Biochemist: What is the target, and where does the binder sit?

Structural biologist: It is receptor-transporting protein 3-like from the fish Limanda limanda, possibly just one domain of it. The site is made mostly of loops, with a little adjoining strand.

Biochemist: The target sequence is: MALARWKSTFKREADGLPCGDTWNLEFNSSISPRRPQPGWKEYVTQTTARFSCSLCGKRWSSNNVMVVFHMHRKGRTGTVKVSRFRQKCQKCRHAPMEDPSINKTNICILMKNLVKKIKNNCYNAALQGRESPYNKLLVTSRHMPAHCEGCIEGICTNN

The starting design, a 69-residue minibinder, is: QPYDPDRILEQLRRMLRQNGDRLSEREAEAYYEHFKEFVRQNPNDPRRLRRRLERTFRRRGLEFALKIN

Here is the predicted structure of the unmutated complex.
Amino acid sequence: MALARWKSTFKREADGLPCGDTWNLEFNSSISPRRPQPGWKEYVTQTTARFSCSLCGKRWSSNNVMVVFHMHRKGRTGTVKVSRFRQKCQKCRHAPMEDPSINKTNICILMKNLVKKIKNNCYNAALQGRESPYNKLLVTSRHMPAHCEGCIEGICTNN
Amino acid sequence: QPYDPDRILEQLRRMLRQNGDRLSEREAEAYYEHFKEFVRQNPNDPRRLRRRLERTFRRRGLEFALKIN
């Protein structure tokens, strides 16, 4: 089942969260982007996923599949609610919305990034979590004006 | 037994409700409307209807218990 894979991957990646805290992940199609419950933090991202039409068998891929995470920590217990956006076949007249199929590699990437957001949003760990992956990517391409450091330092302190 | 589209569609609606823990109401309605139209366009082909229903339910991971003669 997809949920079981997401839960097990999250459990492995959440080892870096503070010892003694318990985090649970669940699917919840009722959460809305840009409207988290009071006290909840939101992380919205996109991933590549594959779909298949249950009616006609047509398969397609999309690089722009939205994944919404709402996260909340109360005491030592954290909860993540996840919504993965569905698509429908454009060939069938009465097509149902189909769930995305997200491969194991992309689930791992999503969970690593989610843990970073949990640290930043629920533990104020932005300063601790600003380590190198973004810097490596930026060094290879587009954003390395020297003033990026002022942005990271000042903005993170104010969040 | 003659092929009875109305009985089959009633059975389909019942099966979709029985899978309601795995389907939203909108998904169930989409499946129902598709097969209602399929039955109208293929009134005398119960084997093809059964194959399509069974394949669709299998792809979606639903329990299938339709009897078509």

What lies behind the comparisons?

Structural biologist: Every structure and outcome here is computed, with no measured affinity behind it. The binder presents its second and third helices to the target's Ser54 and Leu55, its Arg86, and the loop from Arg93 to Glu98. Each design is compared with the current lead, initially the starting sequence.

Biochemist: What happens with A30K in helix 2 and R59M in helix 3?

Structural biologist: Predicted binding is reduced. The binder's Ala30 rests on the target's Pro96, while its Arg59 lies against target Ser54 and hydrogen-bonds to the backbone of Ser54 and Leu55. Methionine cannot donate those bonds, and lysine adds bulk and charge. The variant has no reliable placement, and either change could be responsible.

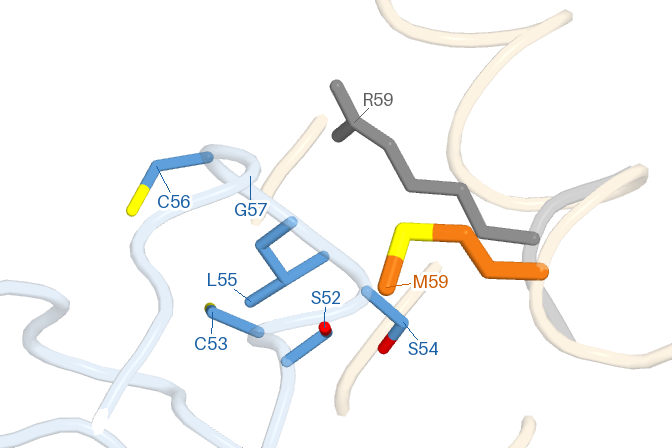
R59M near target Ser54 and Leu55, with the old side chain gray, the new one orange and target residues blue. In every panel, a dashed line is a polar contact in that particular model; the text goes by what most predictions agree on, which may be fewer bonds.

Biochemist: And E27V with F35Y, both in helix 2?

Structural biologist: The modelled interaction gets much weaker. Valine cannot make the salt bridge from binder Glu27 to target Arg86, and tyrosine adds a polar hydroxyl to the Phe35 ring, which touches target Leu55. Both are plausible costs, but no dependable complex emerges to separate them.

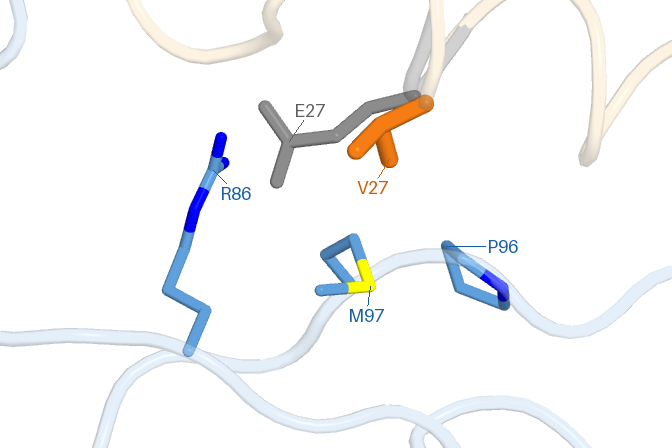
E27V, laid onto the earlier design's pose, near target Arg86, Pro96 and Met97.

Biochemist: What does R59Y do alone?

Structural biologist: Predicted affinity is lower, and the binding position becomes uncertain. Arginine's flexible chain ends in a group that can donate hydrogen bonds to neighboring backbone carbonyls. A rigid tyrosine probably cannot reproduce that arrangement at the target's Ser54 and Leu55.

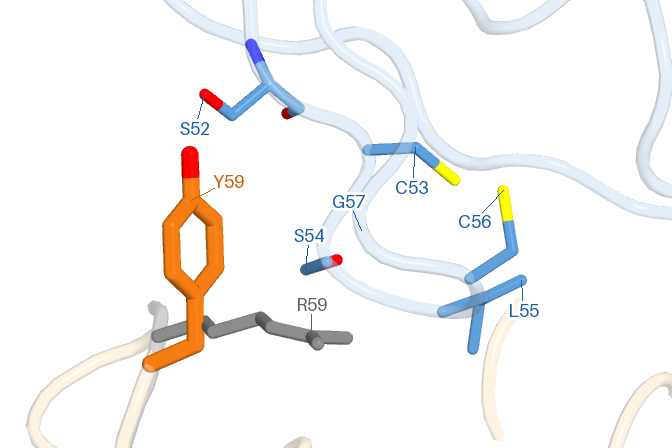
R59Y beside the target segment from Ser52 to Gly57.

Biochemist: How about R59W?

Structural biologist: It is predicted to be very harmful. Tryptophan offers a broad packing surface, but its ring NH is probably a poor substitute for arginine's reach to the target backbone. Where the ring would actually sit is unresolved.

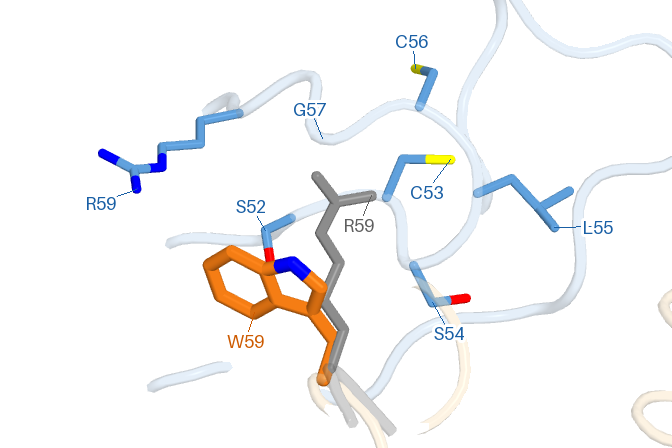
R59W, laid onto the earlier design's pose, near target Ser54, Leu55 and the target's own Arg59.

Biochemist: What if T56L accompanies R59Y in helix 3?

Structural biologist: Predicted binding is greatly reduced, with no settled arrangement. The binder's Thr56 touches target Ser54 and hydrogen-bonds to its backbone, whereas leucine is larger and has no hydroxyl. The pair fares worse than R59Y alone, suggesting that the threonine makes its own contribution.

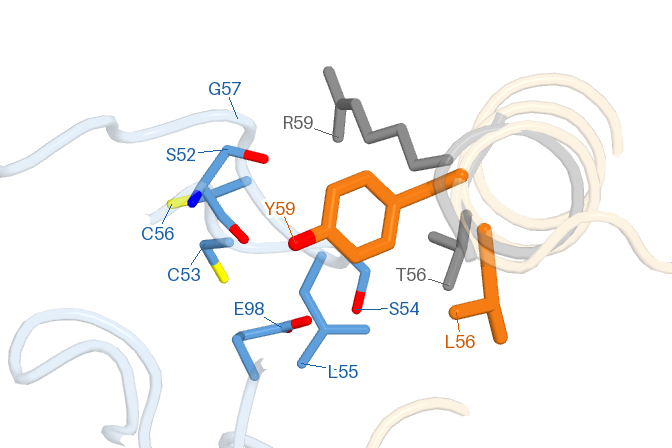
R59Y and T56L, laid onto the earlier design's pose, near target Ser54, Leu55 and Glu98.

Biochemist: What comes of Y31F, in helix 2?

Structural biologist: Predicted affinity is far lower. The binder's Tyr31 nestles against the target's Ser54, Leu55 and Pro96, and hydrogen-bonds to Ser54. Phenylalanine keeps the ring and drops only the hydroxyl, yet the binder no longer docks convincingly. I infer that this polar contact helps position the ring.

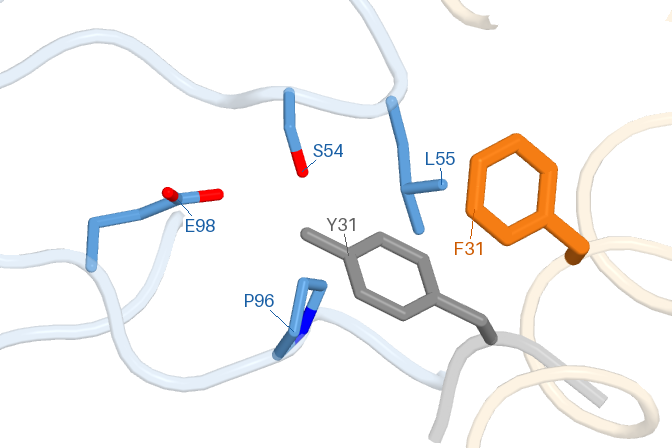
Y31F among target Ser54, Leu55, Pro96 and Glu98.

Biochemist: And E27P?

Structural biologist: The modelled interaction becomes much weaker. Proline removes the acid that pairs with target Arg86, and it lacks the backbone NH used in helical hydrogen bonding. Lost charge or a distorted helix could explain this; the complex is too uncertain to say which.

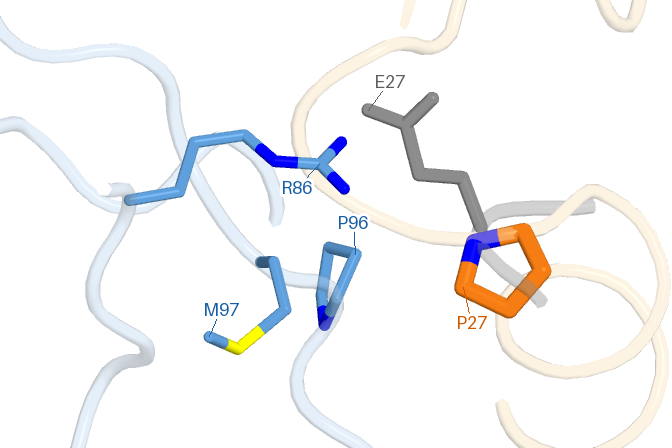
E27P, laid onto the earlier design's pose, beside target Arg86, Pro96 and Met97.

Biochemist: How does Y31H fare?

Structural biologist: Predicted binding is sharply reduced, without a trustworthy pose. Histidine can hydrogen-bond, but it is shorter and more polar than tyrosine. Together with Y31F, this suggests that the position needs both a ring against target Leu55 and Pro96 and a polar tip that reaches Ser54.

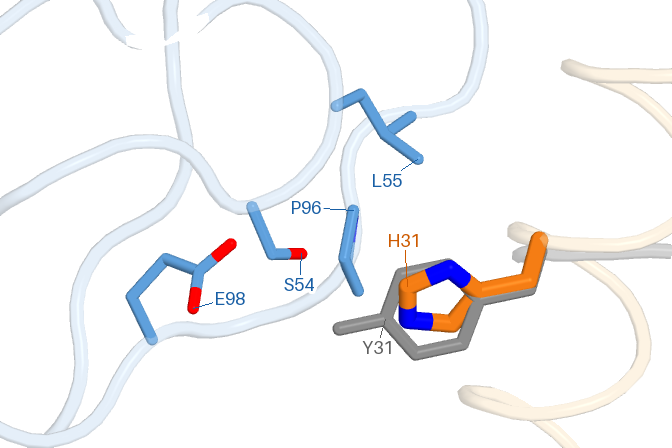
Y31H with target Ser54, Leu55, Pro96 and Glu98.

Biochemist: What about E37F in helix 2, together with R59H?

Structural biologist: The pair is predicted to be harmful. The binder's Glu37 only grazes target Arg93 at this stage, and phenylalanine removes its charge. Histidine probably falls short of the backbone that binder Arg59 reaches. That fits the other replacements at 59, though the poorly defined complex leaves the blame unassigned.

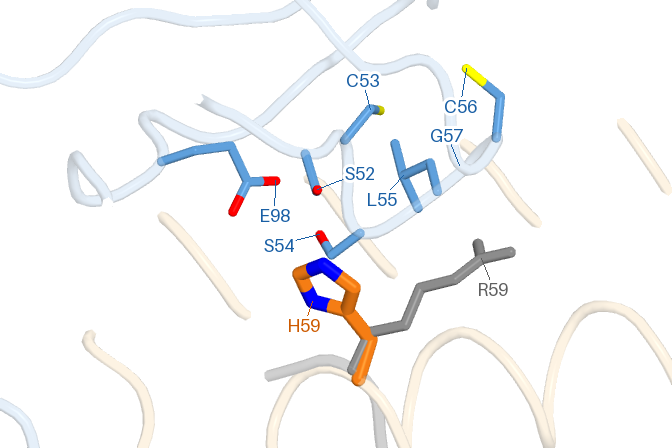
R59H near target Ser54, Leu55 and Glu98.

Biochemist: What does A30L do?

Structural biologist: Predicted binding is improved. Alanine touches the target's Pro96, while leucine keeps that contact and extends to His94. The binder's His34 now also leans on His94 and its Glu37 hydrogen-bonds to it, although Phe35 leaves target Leu55. Fuller coverage of the His94 loop may explain the gain, and this design becomes the current lead.

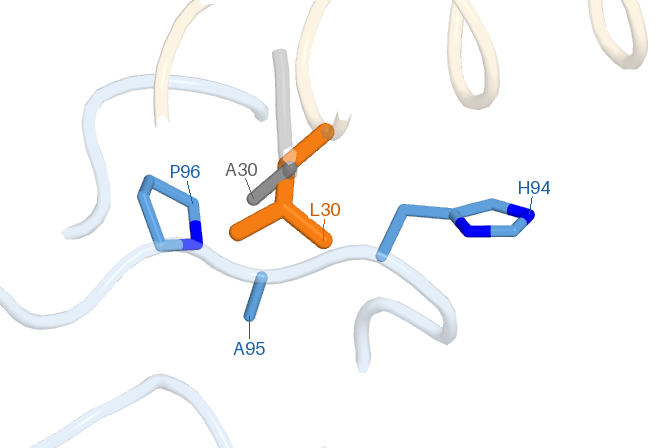
A30L against target His94, Ala95 and Pro96.

Biochemist: On that background, what about E27P with E37R?

Structural biologist: Predicted affinity is much lower, and no clear docking survives. In the current lead, binder Glu27 merely brushes target Met97, while Glu37 forms a salt bridge with target Arg93 besides its bond to His94. Arginine at 37 would put like charges together, but proline at 27 was already damaging alone, so the charge reversal cannot be judged separately.

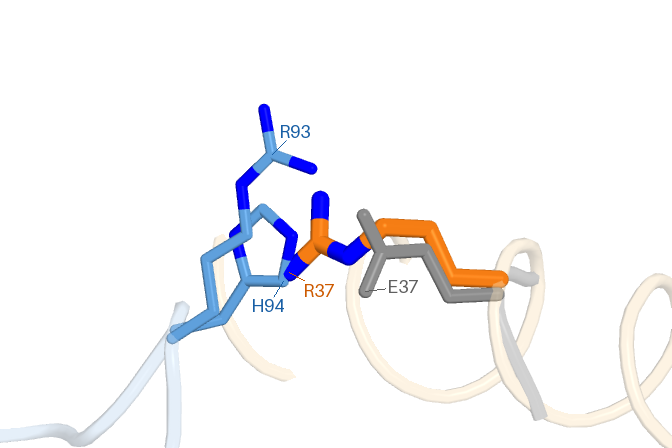
E37R, laid onto the earlier design's pose, near target Arg93 and His94.

Biochemist: And L30N with E33H, also in helix 2?

Structural biologist: The modelled interaction is far weaker. The binder's Leu30 covers target His94 and Pro96, and its Glu33 also lies against His94. Asparagine makes a nonpolar contact polar, while histidine replaces a flexible acid with a ring. Either might disturb the fit, but the new contacts cannot be read with confidence.

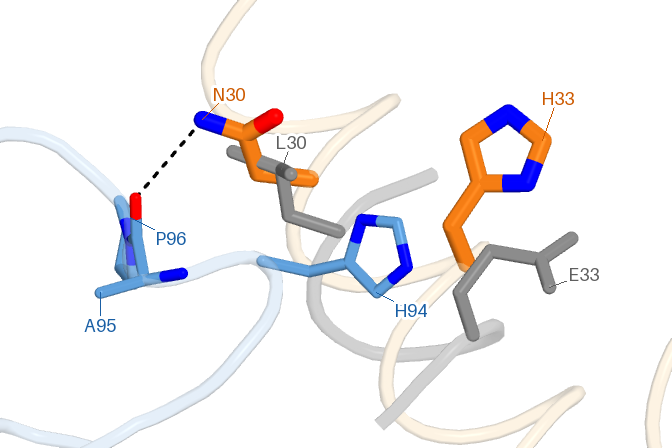
L30N and E33H near target His94, Ala95 and Pro96.

Biochemist: What does E37A give?

Structural biologist: Predicted binding is reduced. Alanine gives up the salt bridge to target Arg93 and the hydrogen bond to His94, making no lasting contact in their place. The binder's His34 also slips off His94. This isolated change suggests that the acid helps hold that end of the loop.

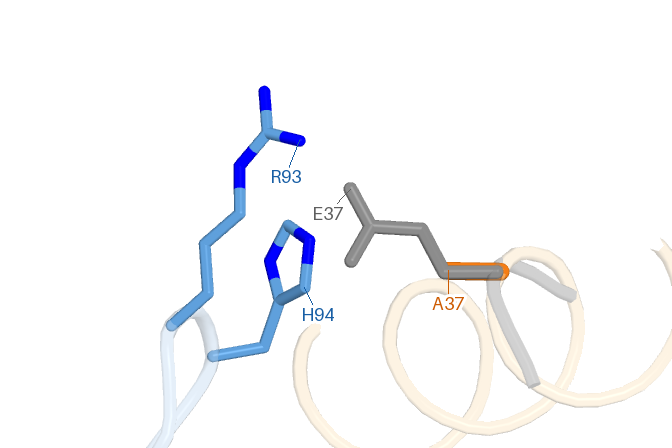
E37A beside target Arg93 and His94.

Biochemist: How does E27D compare?

Structural biologist: Predicted affinity is higher. Where glutamate hardly reaches target Met97, the shorter aspartate tucks against Pro96 and hydrogen-bonds to the Met97 backbone. The binder's Arg60, in helix 3, also gains a bond to that backbone and a salt bridge to target Glu98, despite approaching the like charge of target Arg86. The shorter acid may let this network form. Asp27 joins Leu30 in the current lead.

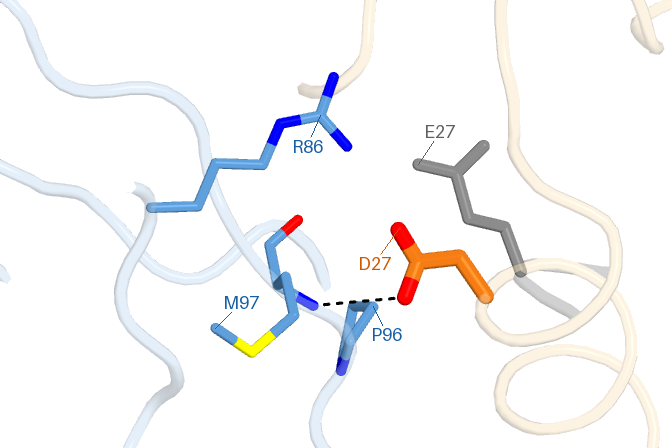
E27D with target Arg86, Pro96 and Met97.

Biochemist: What happens with H34P?

Structural biologist: It is predicted to be strongly harmful. The binder's His34 touches both Leu55 and His94 of the target, spanning the two sides of the site. Proline removes that ring and probably kinks helix 2, although the variant yields no credible complex to confirm it.

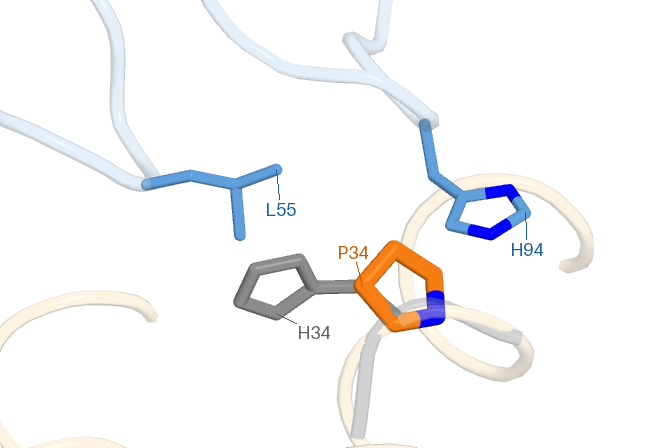
H34P, laid onto the earlier design's pose, near target Leu55 and His94.

Biochemist: What about L30A together with E63D, in a binder loop?

Structural biologist: The modelled interaction gets stronger. Leucine now contacts only the target's His94, and the restored alanine sits against Ala95 instead. The binder's His34 and Glu37 lose their contacts with His94, and neither acid at 63 steadily touches the target, so the contacts don't explain the gain. The best size at 30 may depend on its neighbors, but neither change is isolated here. Both enter the current lead, alongside Asp27.

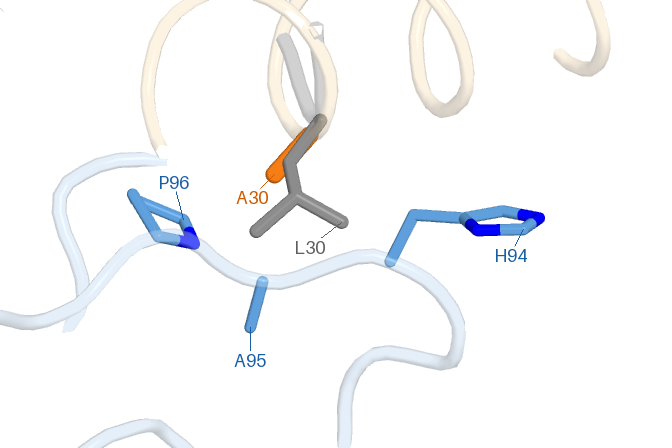
L30A next to target His94, Ala95 and Pro96.

Biochemist: And E33L?

Structural biologist: Predicted binding is essentially unchanged. Leucine lies against target His94 just as glutamate does, suggesting that this contact needs no charge. Elsewhere, the binder's Arg26 comes near the similarly positive target Lys88. The current lead keeps Glu33.

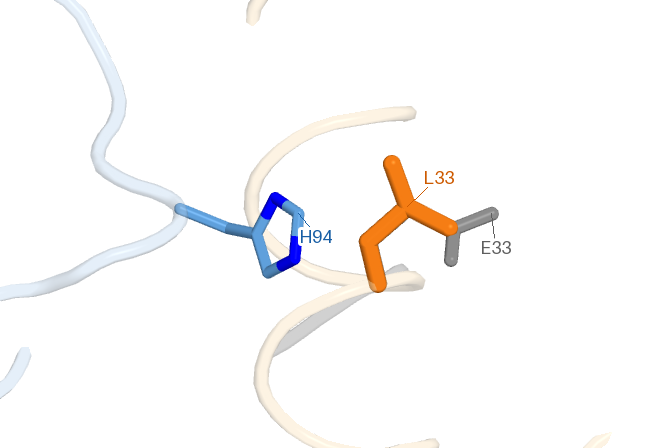
E33L beside target His94.

Biochemist: What does H34Q do?

Structural biologist: Predicted affinity is lower. Glutamine keeps histidine's contact with target Leu55, reaches His94 and hydrogen-bonds to its backbone, while binder Thr56 also gains contact with Leu55. These additions don't account for the loss. Perhaps the rigid ring fits better than a flexible amide, and His34 stays.

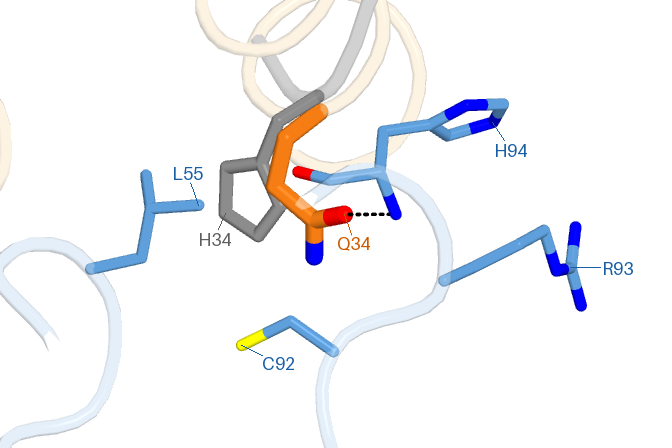
H34Q near target Leu55, Cys92, Arg93 and His94.

Biochemist: And R60M?

Structural biologist: Predicted binding is greatly reduced. Methionine loses the salt bridge to target Glu98 and the hydrogen bond to the Met97 backbone, and only skims Ser54. The binder's Thr56 also stops packing against Ser54. Any repulsion from target Arg86 is relieved, but arginine's polar contacts evidently outweigh that cost.

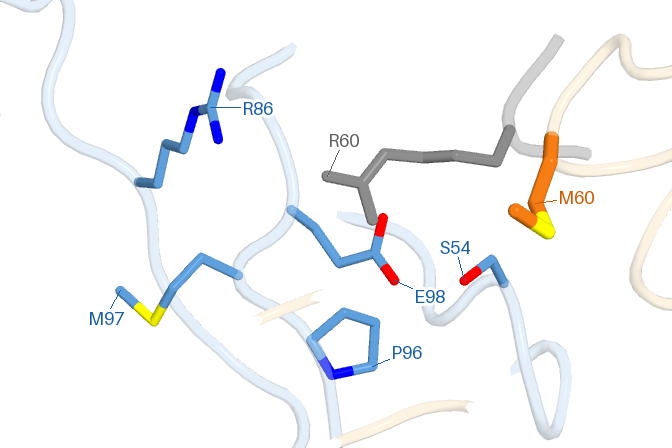
R60M among target Ser54, Arg86, Pro96, Met97 and Glu98.

Biochemist: Which design is best overall?

Structural biologist: The one carrying E27D and E63D, with position 30 back at alanine. Its predicted binding is greatly improved over the start, and its interface is modelled with confidence.

Its sequence is: QPYDPDRILEQLRRMLRQNGDRLSERDAEAYYEHFKEFVRQNPNDPRRLRRRLERTFRRRGLDFALKIN

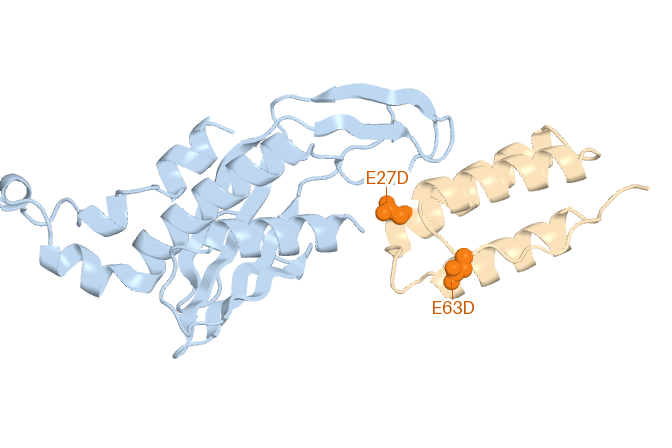
The final complex, with the target pale blue, the binder pale orange and side chains that differ from the start as orange spheres.

Biochemist: So what does this target want from a binder?

Structural biologist: Around the target's Ser54 and Leu55, the predictions favor hydrogen bonding supported by rings. The binder's Tyr31 supplies both, Thr56 and Arg59 bond to the target backbone, and His34 and Phe35 lie against Leu55.

Across the rest of the site, they favor complementary charges. A short acid, binder Asp27, pairs with target Arg86 in the final design and reaches the Met97 backbone. Binder Glu37 pairs with Arg93, and binder Arg60 with Glu98. Position 30 suits alanine or leucine depending on context, position 33 accepts glutamate or leucine, and the role of Asp63 remains unexplained.

The predictions argue against proline at 27 or 34, glutamine at 34, aromatic replacements for Arg59, losing either the hydroxyl or the reach of Tyr31, and stripping the charge from Glu37 or Arg60.